# Side-chain changes in a minibinder against the MIF4G domain of human polyadenylate-binding protein-interacting protein 1

A helical surface that mixes aliphatic and charged side chains poses a chemical problem: a binder must cover nonpolar groups while leaving nearby charges paired or solvated. The site considered here, on the MIF4G domain of human polyadenylate-binding protein-interacting protein 1, is such a surface. All structures and binding outcomes below are predicted rather than measured.

Target sequence: SEYVQDFLNHLTEQPGSFETEIEQFAETLNGCVTTDDALQELVELIYQQATSIPNFSYMGARLCNYLSHHLTISPQSGNFRQLLLQRCRTEYEVKDQAAKGDEVTRKRFHAFVLFLGELYLNLEIKGTNGQVTRADILQVGLRELLNALFSNPMDDNLICAVKLLKLTGSVLEDAWKEKGKMDMEEIIQRIENVVLDANCSRDVKQMLLKLVELRSSN

Starting binder sequence: SSEFRRKIRRVQREYGGNPFIAYRLFARLYEQAKAEFDDDGSDDLEAILPLLSELLSIYAARIAAQQ

This is the structural model for those sequences.
């Protein structure tokens, strides 16, 4: 609705207002978002802002986390978090086509990738006893998004992968290590093969090699 | 096989000044050459694999000397 879009635009322009305005925003939504259709519209508006405005992905993820814990409505089609993750799944399911798409399609895809990274870092999953974890499905999704980007080693896809790894790499590495997985080493080896074999620019190869130095064990 | 030699020369020229990076890239080239040799047994790869092994030893020693 117009109210929600006005808030999203305001938060985009004045991110420092989040802490002072978010409680009233959520209270207003609890009073007026009462149907499945209204909740889906809310999710879509937030998703579109977070994946269309480059500077909003972080604030969008913080907003999604807050609403996932403070919206009290539970329509038959799912709660806020469930609908948000389903919306992300729709874009995720076409990731290989998006990575091979034209420039406009790839730009939209990159914004989605970085938003999902921010969401992984910021979306808190509370268990029945109050324990807080990150969403494992987002971790799995991010691993496969990296695969899609590296499988299409154009400069802009590779730059997106670099940005995602700078944003999430420490957290992903720790999570994989805790599970006994070697995924970060596999990613680094994939990067080395891209440097050897891909027809990307020298500047992008240098960005990739800086990641190799940063993320390699030792 | 002339492809591998070209890649080896490029790694030395462009990255040889960073022994850590050179070592990792030669390790990837070794794995690529090994997989191709296991698949079709090329005589040219018979020479490439020892060359890459020697390069790995050289750069491992250079990394150790920096510590």
């Amino acid at each position: 609705s117009e109210y929600v879009q006005d808030f999203l635009n305001h938060l985009t322009e004045q991110p420092g207002s989040f802490e002072t305005e978010i409680e009233q925003f959520a209270e207003t939504l609890n009073g007026c978002v009462t149907t499945d259709d209204a909740l889906q519209e809310l999710v879509e508006l937030i998703y579109q802002q977070a994946t269309s405005i480059p500077n909003f992905s972080y604030m969008g993820a913080r907003l999604c986390n807050y609403l996932s814990h403070h919206l009290t409505i539970s329509p038959q089609s799912g709660n806020f978090r469930q609908l948000l993750l389903q919306r992300c799944r729709t874009e995720y399911e076409v990731k290989d086509q998006a990575a091979k798409g034209d420039e406009v399609t790839r730009k939209r895809f990159h914004a989605f990738v970085l938003f999902l990274g921010e969401l992984y870092l910021n979306l808190e999953i509370k268990g029945t006893n109050g324990q807080v974890t990150r969403a494992d499905i987002l971790q799995v999704g991010l691993r496969e998004l990296l695969n899609a980007l590296f499988s299409n080693p154009m400069d802009d896809n590779l730059i997106c992968a670099v940005k995602l790894l700078k944003l999430t790499g420490s957290v992903l590495e720790d999570a994989w290590k805790e599970k006994g997985k070697m995924d970060m080493e596999e990613i680094i080896q994939r990067i080395e093969n891209v440097v050897l074999d891909a027809n990307c620019s020298r500047d992008v190869k240098q960005m990739l090699l800086k990641l190799v130095e940063l993320r390699s064990s030792n | 096989s002339s492809e591998f030699r070209r890649k080896i020369r490029r790694v030395q020229r462009e990255y040889g000044g960073n022994p850590f990076i050179a070592y990792r890239l030669f390790a990837r080239l070794y794995e690529q050459a090994k997989a191709e040799f296991d698949d079709d047994g090329s005589d040219d790869l018979e020479a490439i694999l020892p060359l890459l092994s020697e390069l790995l030893s050289i750069y491992a020693a250079r990394i150790a000397a920096q510590q």

The 67-residue binder meets the target through helices 1 and 2 and the loop between them. Each round makes one change to the best design so far and is judged against that design.

## Round 1: position 21

Phenylalanine in place of Ile21, in binder helix 2, gives a predicted loss. Isoleucine rests against target Leu209, Val212 and Glu213, whereas the ring trades Val212 for Lys210. Binder Asn18 also loses its hydrogen bond to target Glu213, and binder Arg24 its salt bridge to target Glu185. The bulkier residue probably unsettles its neighbours, and isoleucine stays.

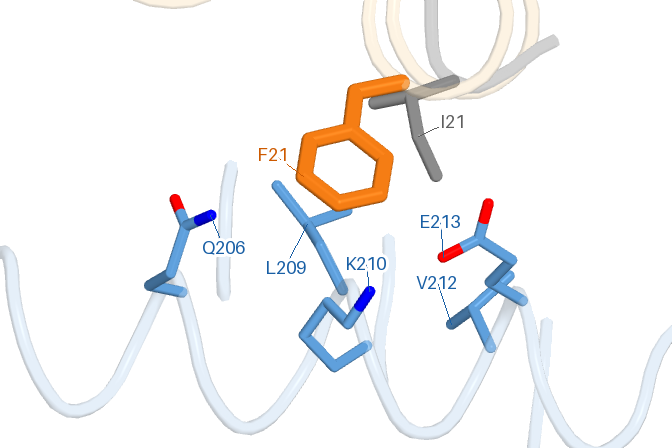
Phenylalanine (orange) in place of Ile21 (gray), with target Gln206, Leu209, Lys210, Val212 and Glu213 in blue. These views use one predicted model apiece and draw its polar contacts as dashes; a bond that most other predictions lack is treated as absent in the text.

## Round 2: position 28

With asparagine in place of Arg28, in helix 2, predicted affinity falls sharply. Arginine lies along target Gln189, Glu192, Asn193 and Leu196 and forms a salt bridge with Glu192. The variant cannot be placed reliably, so its contacts are unknown, but lost reach and charge are plausible causes. The change is dropped.

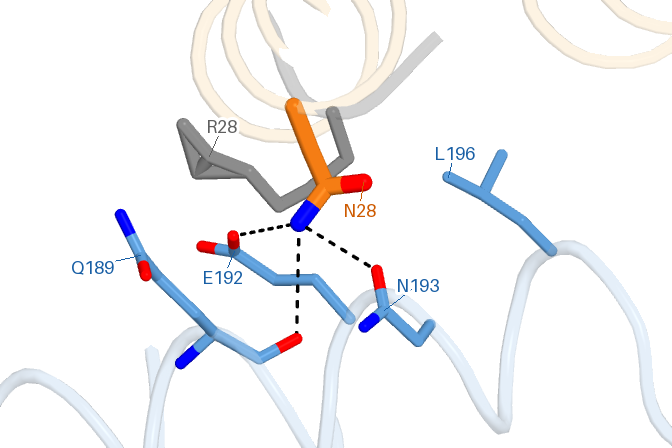
Asparagine in place of Arg28, with target Gln189, Glu192, Asn193 and Leu196.

## Round 3: position 59

Methionine in place of Tyr59, in helix 3, is predicted to be neutral and is not kept. Neither residue consistently touches the target. Binder Phe20 loses contact with target Glu213 and Ser216, at no evident cost.

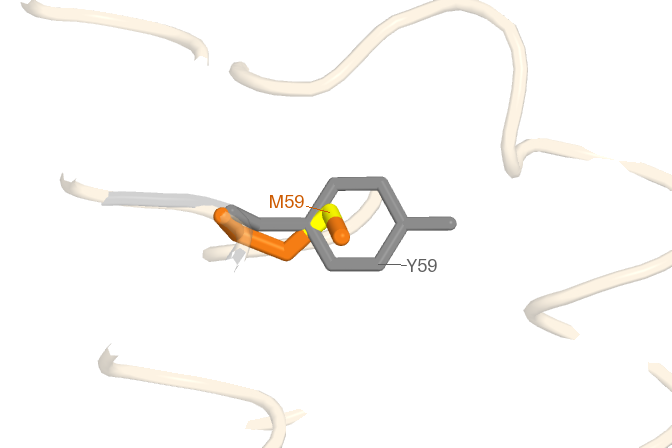
Methionine in place of Tyr59, with no target residue near enough to draw.

## Round 4: position 7

Tyrosine in place of Lys7, in helix 1, is predicted to be severely damaging. Lysine forms a salt bridge with target Asp197, while the uncharged ring only grazes Leu196 and Asp197. Binder Arg10, Arg28 and Leu29 all lose their contacts with target Leu196, and binder Arg24 approaches the like charge of target Arg215. Both the missing ion pair and this wider disturbance may contribute, and lysine is retained.

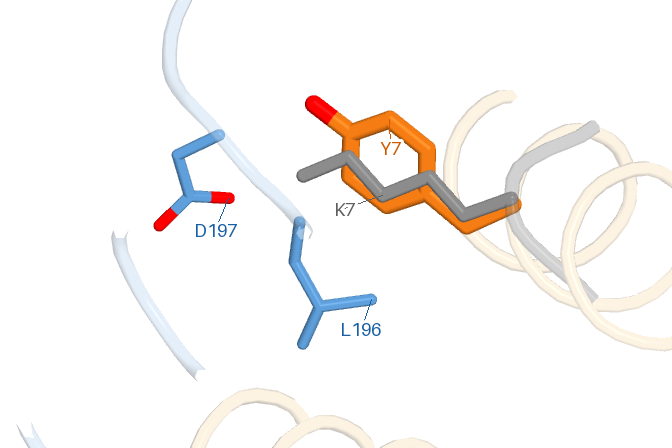
Tyrosine in place of Lys7, with target Leu196 and Asp197.

## Round 5: position 20

Leucine in place of Phe20, in helix 2, leaves predicted affinity about level. It meets target Glu213 and Ser216 as phenylalanine does, although binder Ile21 slips from target Glu213 and binder Arg28 from target Asn193. An aromatic ring seems unnecessary here, but the change is not adopted.

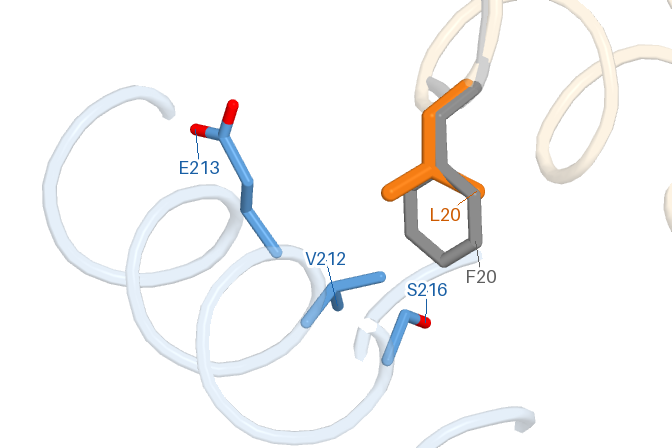
Leucine in place of Phe20, with target Val212, Glu213 and Ser216.

## Round 6: position 54

Arginine in place of Glu54, in helix 3, brings a slight predicted gain and is carried forward. Neither side chain has a persistent target partner, so contacts do not explain the result. A more positive binder may suit the site's acidic residues at a distance.

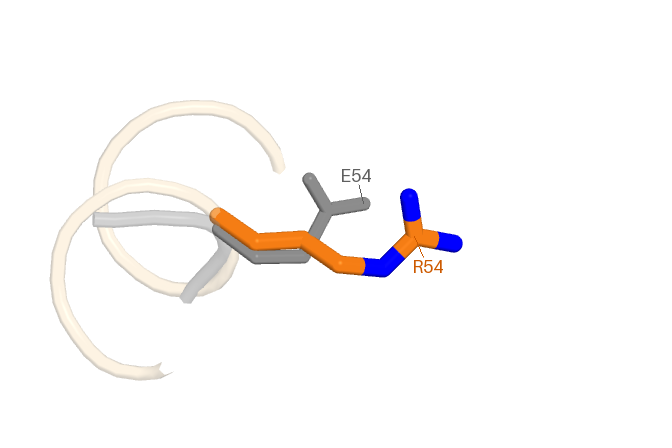
Arginine in place of Glu54, with no target residue within drawing range.

## Round 7: position 24

With tyrosine in place of Arg24, in helix 2, the modelled interaction gets much weaker. Arginine forms salt bridges with target Glu185 and Glu192 and leans against the latter. No dependable arrangement emerges for the variant, but a neutral phenol cannot form these ion pairs, which may account for the loss. Arginine stays.

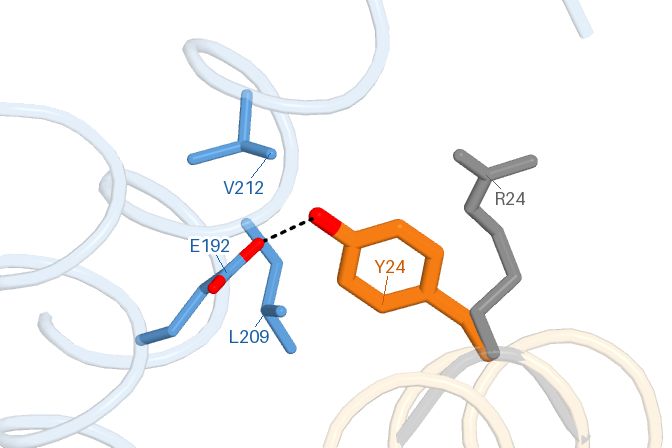
Tyrosine in place of Arg24, with the old binder overlaid on the new pose beside target Glu192, Leu209 and Val212.

## Round 8: position 21

Asparagine in place of Ile21 causes a large predicted loss and is discarded. The polar side chain keeps contact with target Leu209 but gives up Val212 and Glu213. Binder Asn18 loses its bond to target Glu213, and binder Arg24 leaves target Glu185 for Val212 and Ser216. A salt bridge gained between binder Glu14 and target Arg202 does not compensate. Together with round 1, this suggests that the position needs both nonpolar character and moderate size.

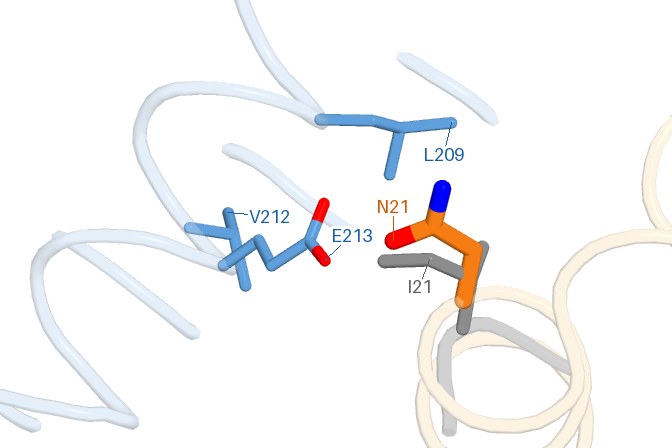
Asparagine in place of Ile21, with target Leu209, Val212 and Glu213.

## Round 9: position 28

Asparagine in place of Arg28, now in the binder carrying Arg54, is predicted to be strongly deleterious. This time its contacts can be read: it hydrogen-bonds to target Glu192, Asn193 and the Gln189 backbone, and touches Glu192 and Leu196. The salt bridge to Glu192 is gone, as are the links from binder Arg24 to target Glu185 and binder Gln32 to target Asp197. Neutral hydrogen bonds appear to be a poor substitute for a long, charged side chain, and arginine remains.

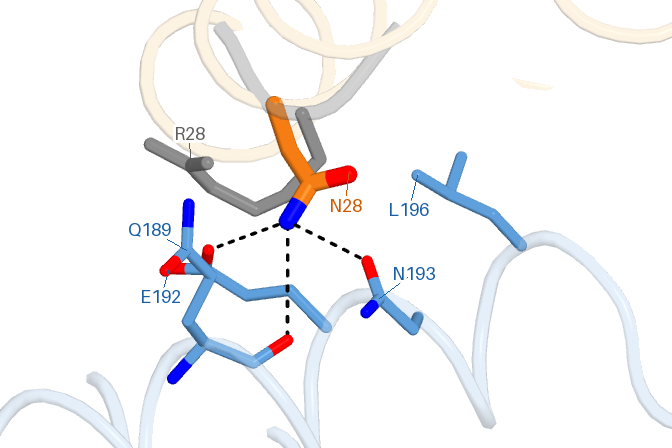
Asparagine in place of Arg28, beside target Gln189, Glu192, Asn193 and Leu196.

## Round 10: position 27

With leucine in place of Ala27, in helix 2, predicted affinity rises, and the change is kept. Neither residue engages the target steadily, so the contacts offer no explanation. Leucine might help support the helix that presents binder Arg24 and Arg28.

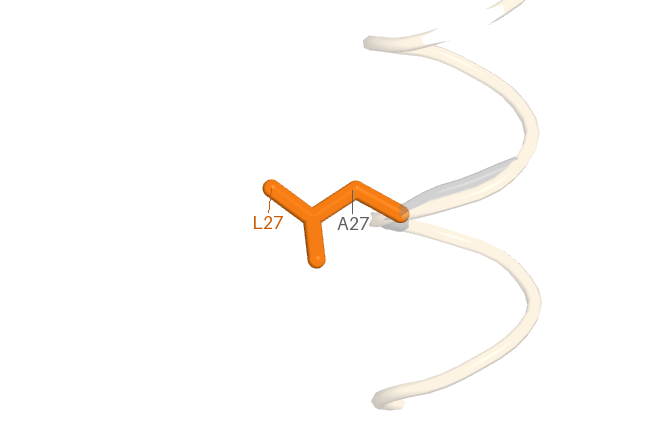
Leucine in place of Ala27, with no target residue close enough to show.

## Round 11: position 59

Asparagine in place of Tyr59 weakens the modelled interaction and is set aside. The position still lacks a steady target contact. Binder Arg28 parts from target Asn193 and binder Arg10 from target Lys205, shifts that do not clearly explain the loss. Since methionine is tolerated, helix 3 may need a large, mostly nonpolar residue here.

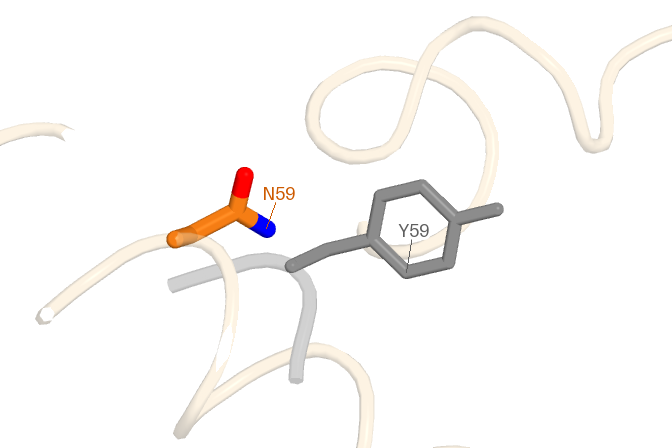
Asparagine in place of Tyr59, with the old binder overlaid on the new pose and no target residue near enough to draw.

## Round 12: position 10

Glutamate in place of Arg10, in helix 1, is predicted to be tolerated, without a gain. Arginine hydrogen-bonds to the backbone of target Leu196 but sits near the like charge of target Lys205. Glutamate gives up that bond and merely brushes Lys205, while binder Glu14 gains a salt bridge with target Arg202. These effects may cancel, and arginine is retained.

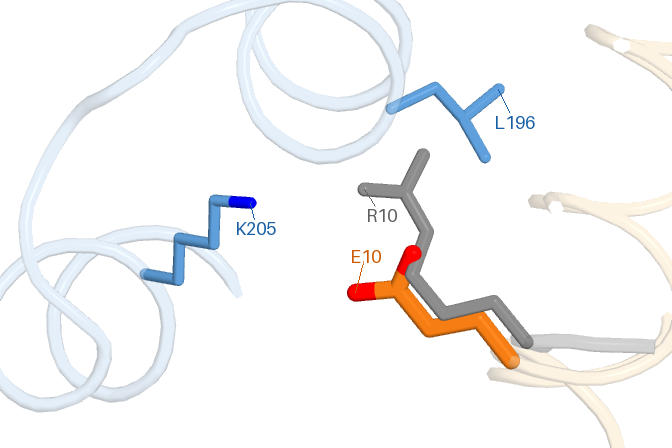
Glutamate in place of Arg10, with target Leu196 and Lys205.

## Round 13: position 32

Arginine in place of Gln32, in helix 2, is predicted to be slightly beneficial and is carried forward. Glutamine hydrogen-bonds to target Asn193 and Asp197. Arginine preserves the bond to Asn193 and forms a salt bridge with Asp197, so better charge pairing is the likely source of the small gain.

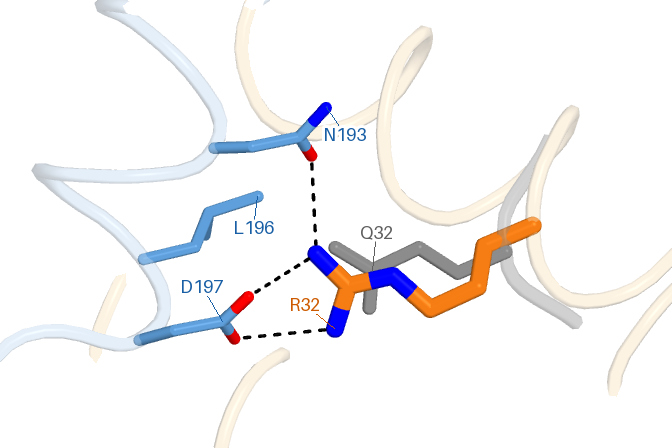
Arginine in place of Gln32, with target Asn193, Leu196 and Asp197.

## Round 14: position 36

Alanine in place of Glu36, in helix 2, leaves the modelled interaction essentially unchanged and is not kept. Neither residue holds a lasting target contact. Binder Glu14 pairs with target Arg202, while binder Arg10 and Arg28 move away from target Lys205 and Asn193, respectively, with no apparent net effect.

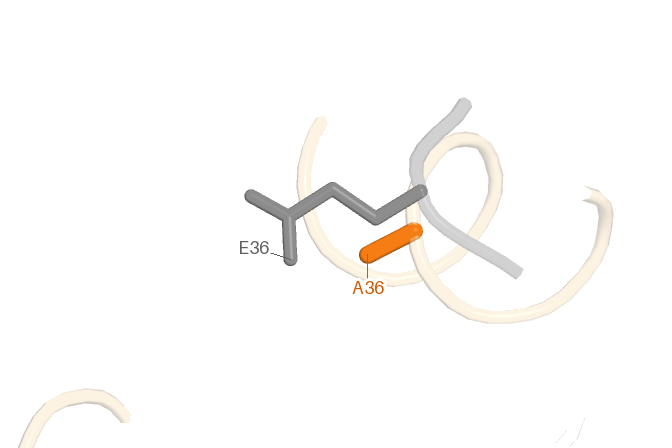
Alanine in place of Glu36, with no target residue close enough to appear.

## Round 15: position 11

Tyrosine in place of Val11, in helix 1, produces a large predicted loss. Valine only skims target Leu196, whereas tyrosine presses against it and hydrogen-bonds to its backbone. Binder Arg32 also gains contact with that leucine. However, binder Arg10 loses its own bond to that backbone, and binder Lys7 loses its salt bridge to target Asp197, as in round 4. The ring probably displaces more useful interactions than it adds, and valine stays.

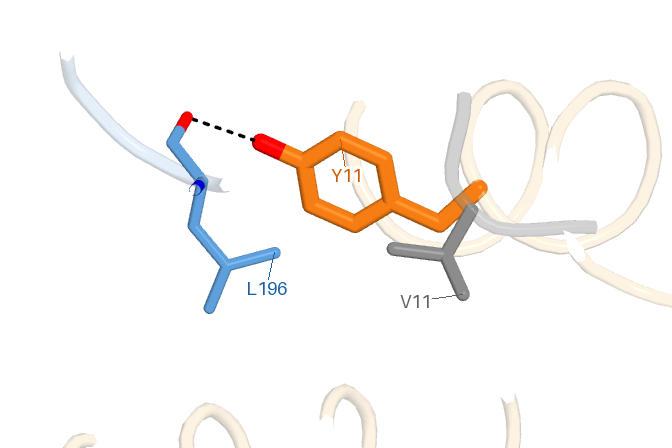
Tyrosine in place of Val11, with target Leu196.

## The resulting design

The best design overall carries arginine in place of Glu54, leucine in place of Ala27 and arginine in place of Gln32. It shows a large predicted gain over the start, and its interface is modelled with confidence.

Final binder sequence: SSEFRRKIRRVQREYGGNPFIAYRLFLRLYERAKAEFDDDGSDDLEAILPLLSRLLSIYAARIAAQQ

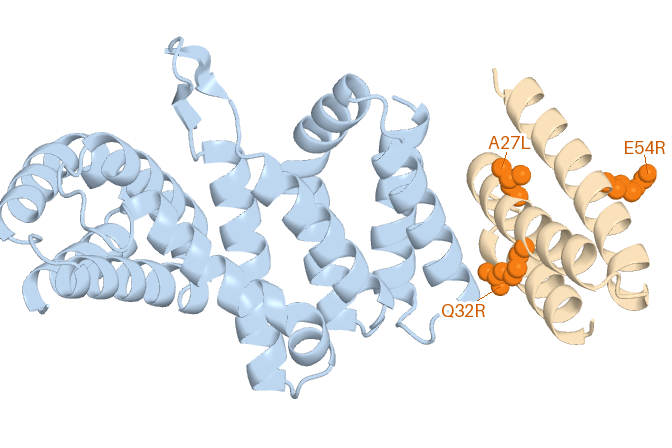
The whole final complex, with the target pale blue, the binder pale orange and side chains that differ from the start as orange spheres.

## What this target wants from a binder

The predictions favor long, positive side chains facing the target's acidic residues: binder Arg24 at target Glu185 and Glu192, binder Arg28 at target Glu192, and binder Lys7 and, more modestly, Arg32 at target Asp197. Alongside these, binder Tyr15, Ile21, Leu25 and Leu29 cover the nonpolar patch of target Val195, Leu196, Leu209 and Val212. Of that group only position 21 is tested, and it appears to prefer a medium-sized aliphatic residue.

Elsewhere in the binder, position 20 accepts leucine and position 10 accepts glutamate. Away from direct contact, the predictions favor Leu27, slightly favor Arg54, and prefer tyrosine or methionine to asparagine at position 59. They argue against neutral replacements at positions 7, 24 and 28, an aromatic or small polar residue at 21, and a bulky ring at 11.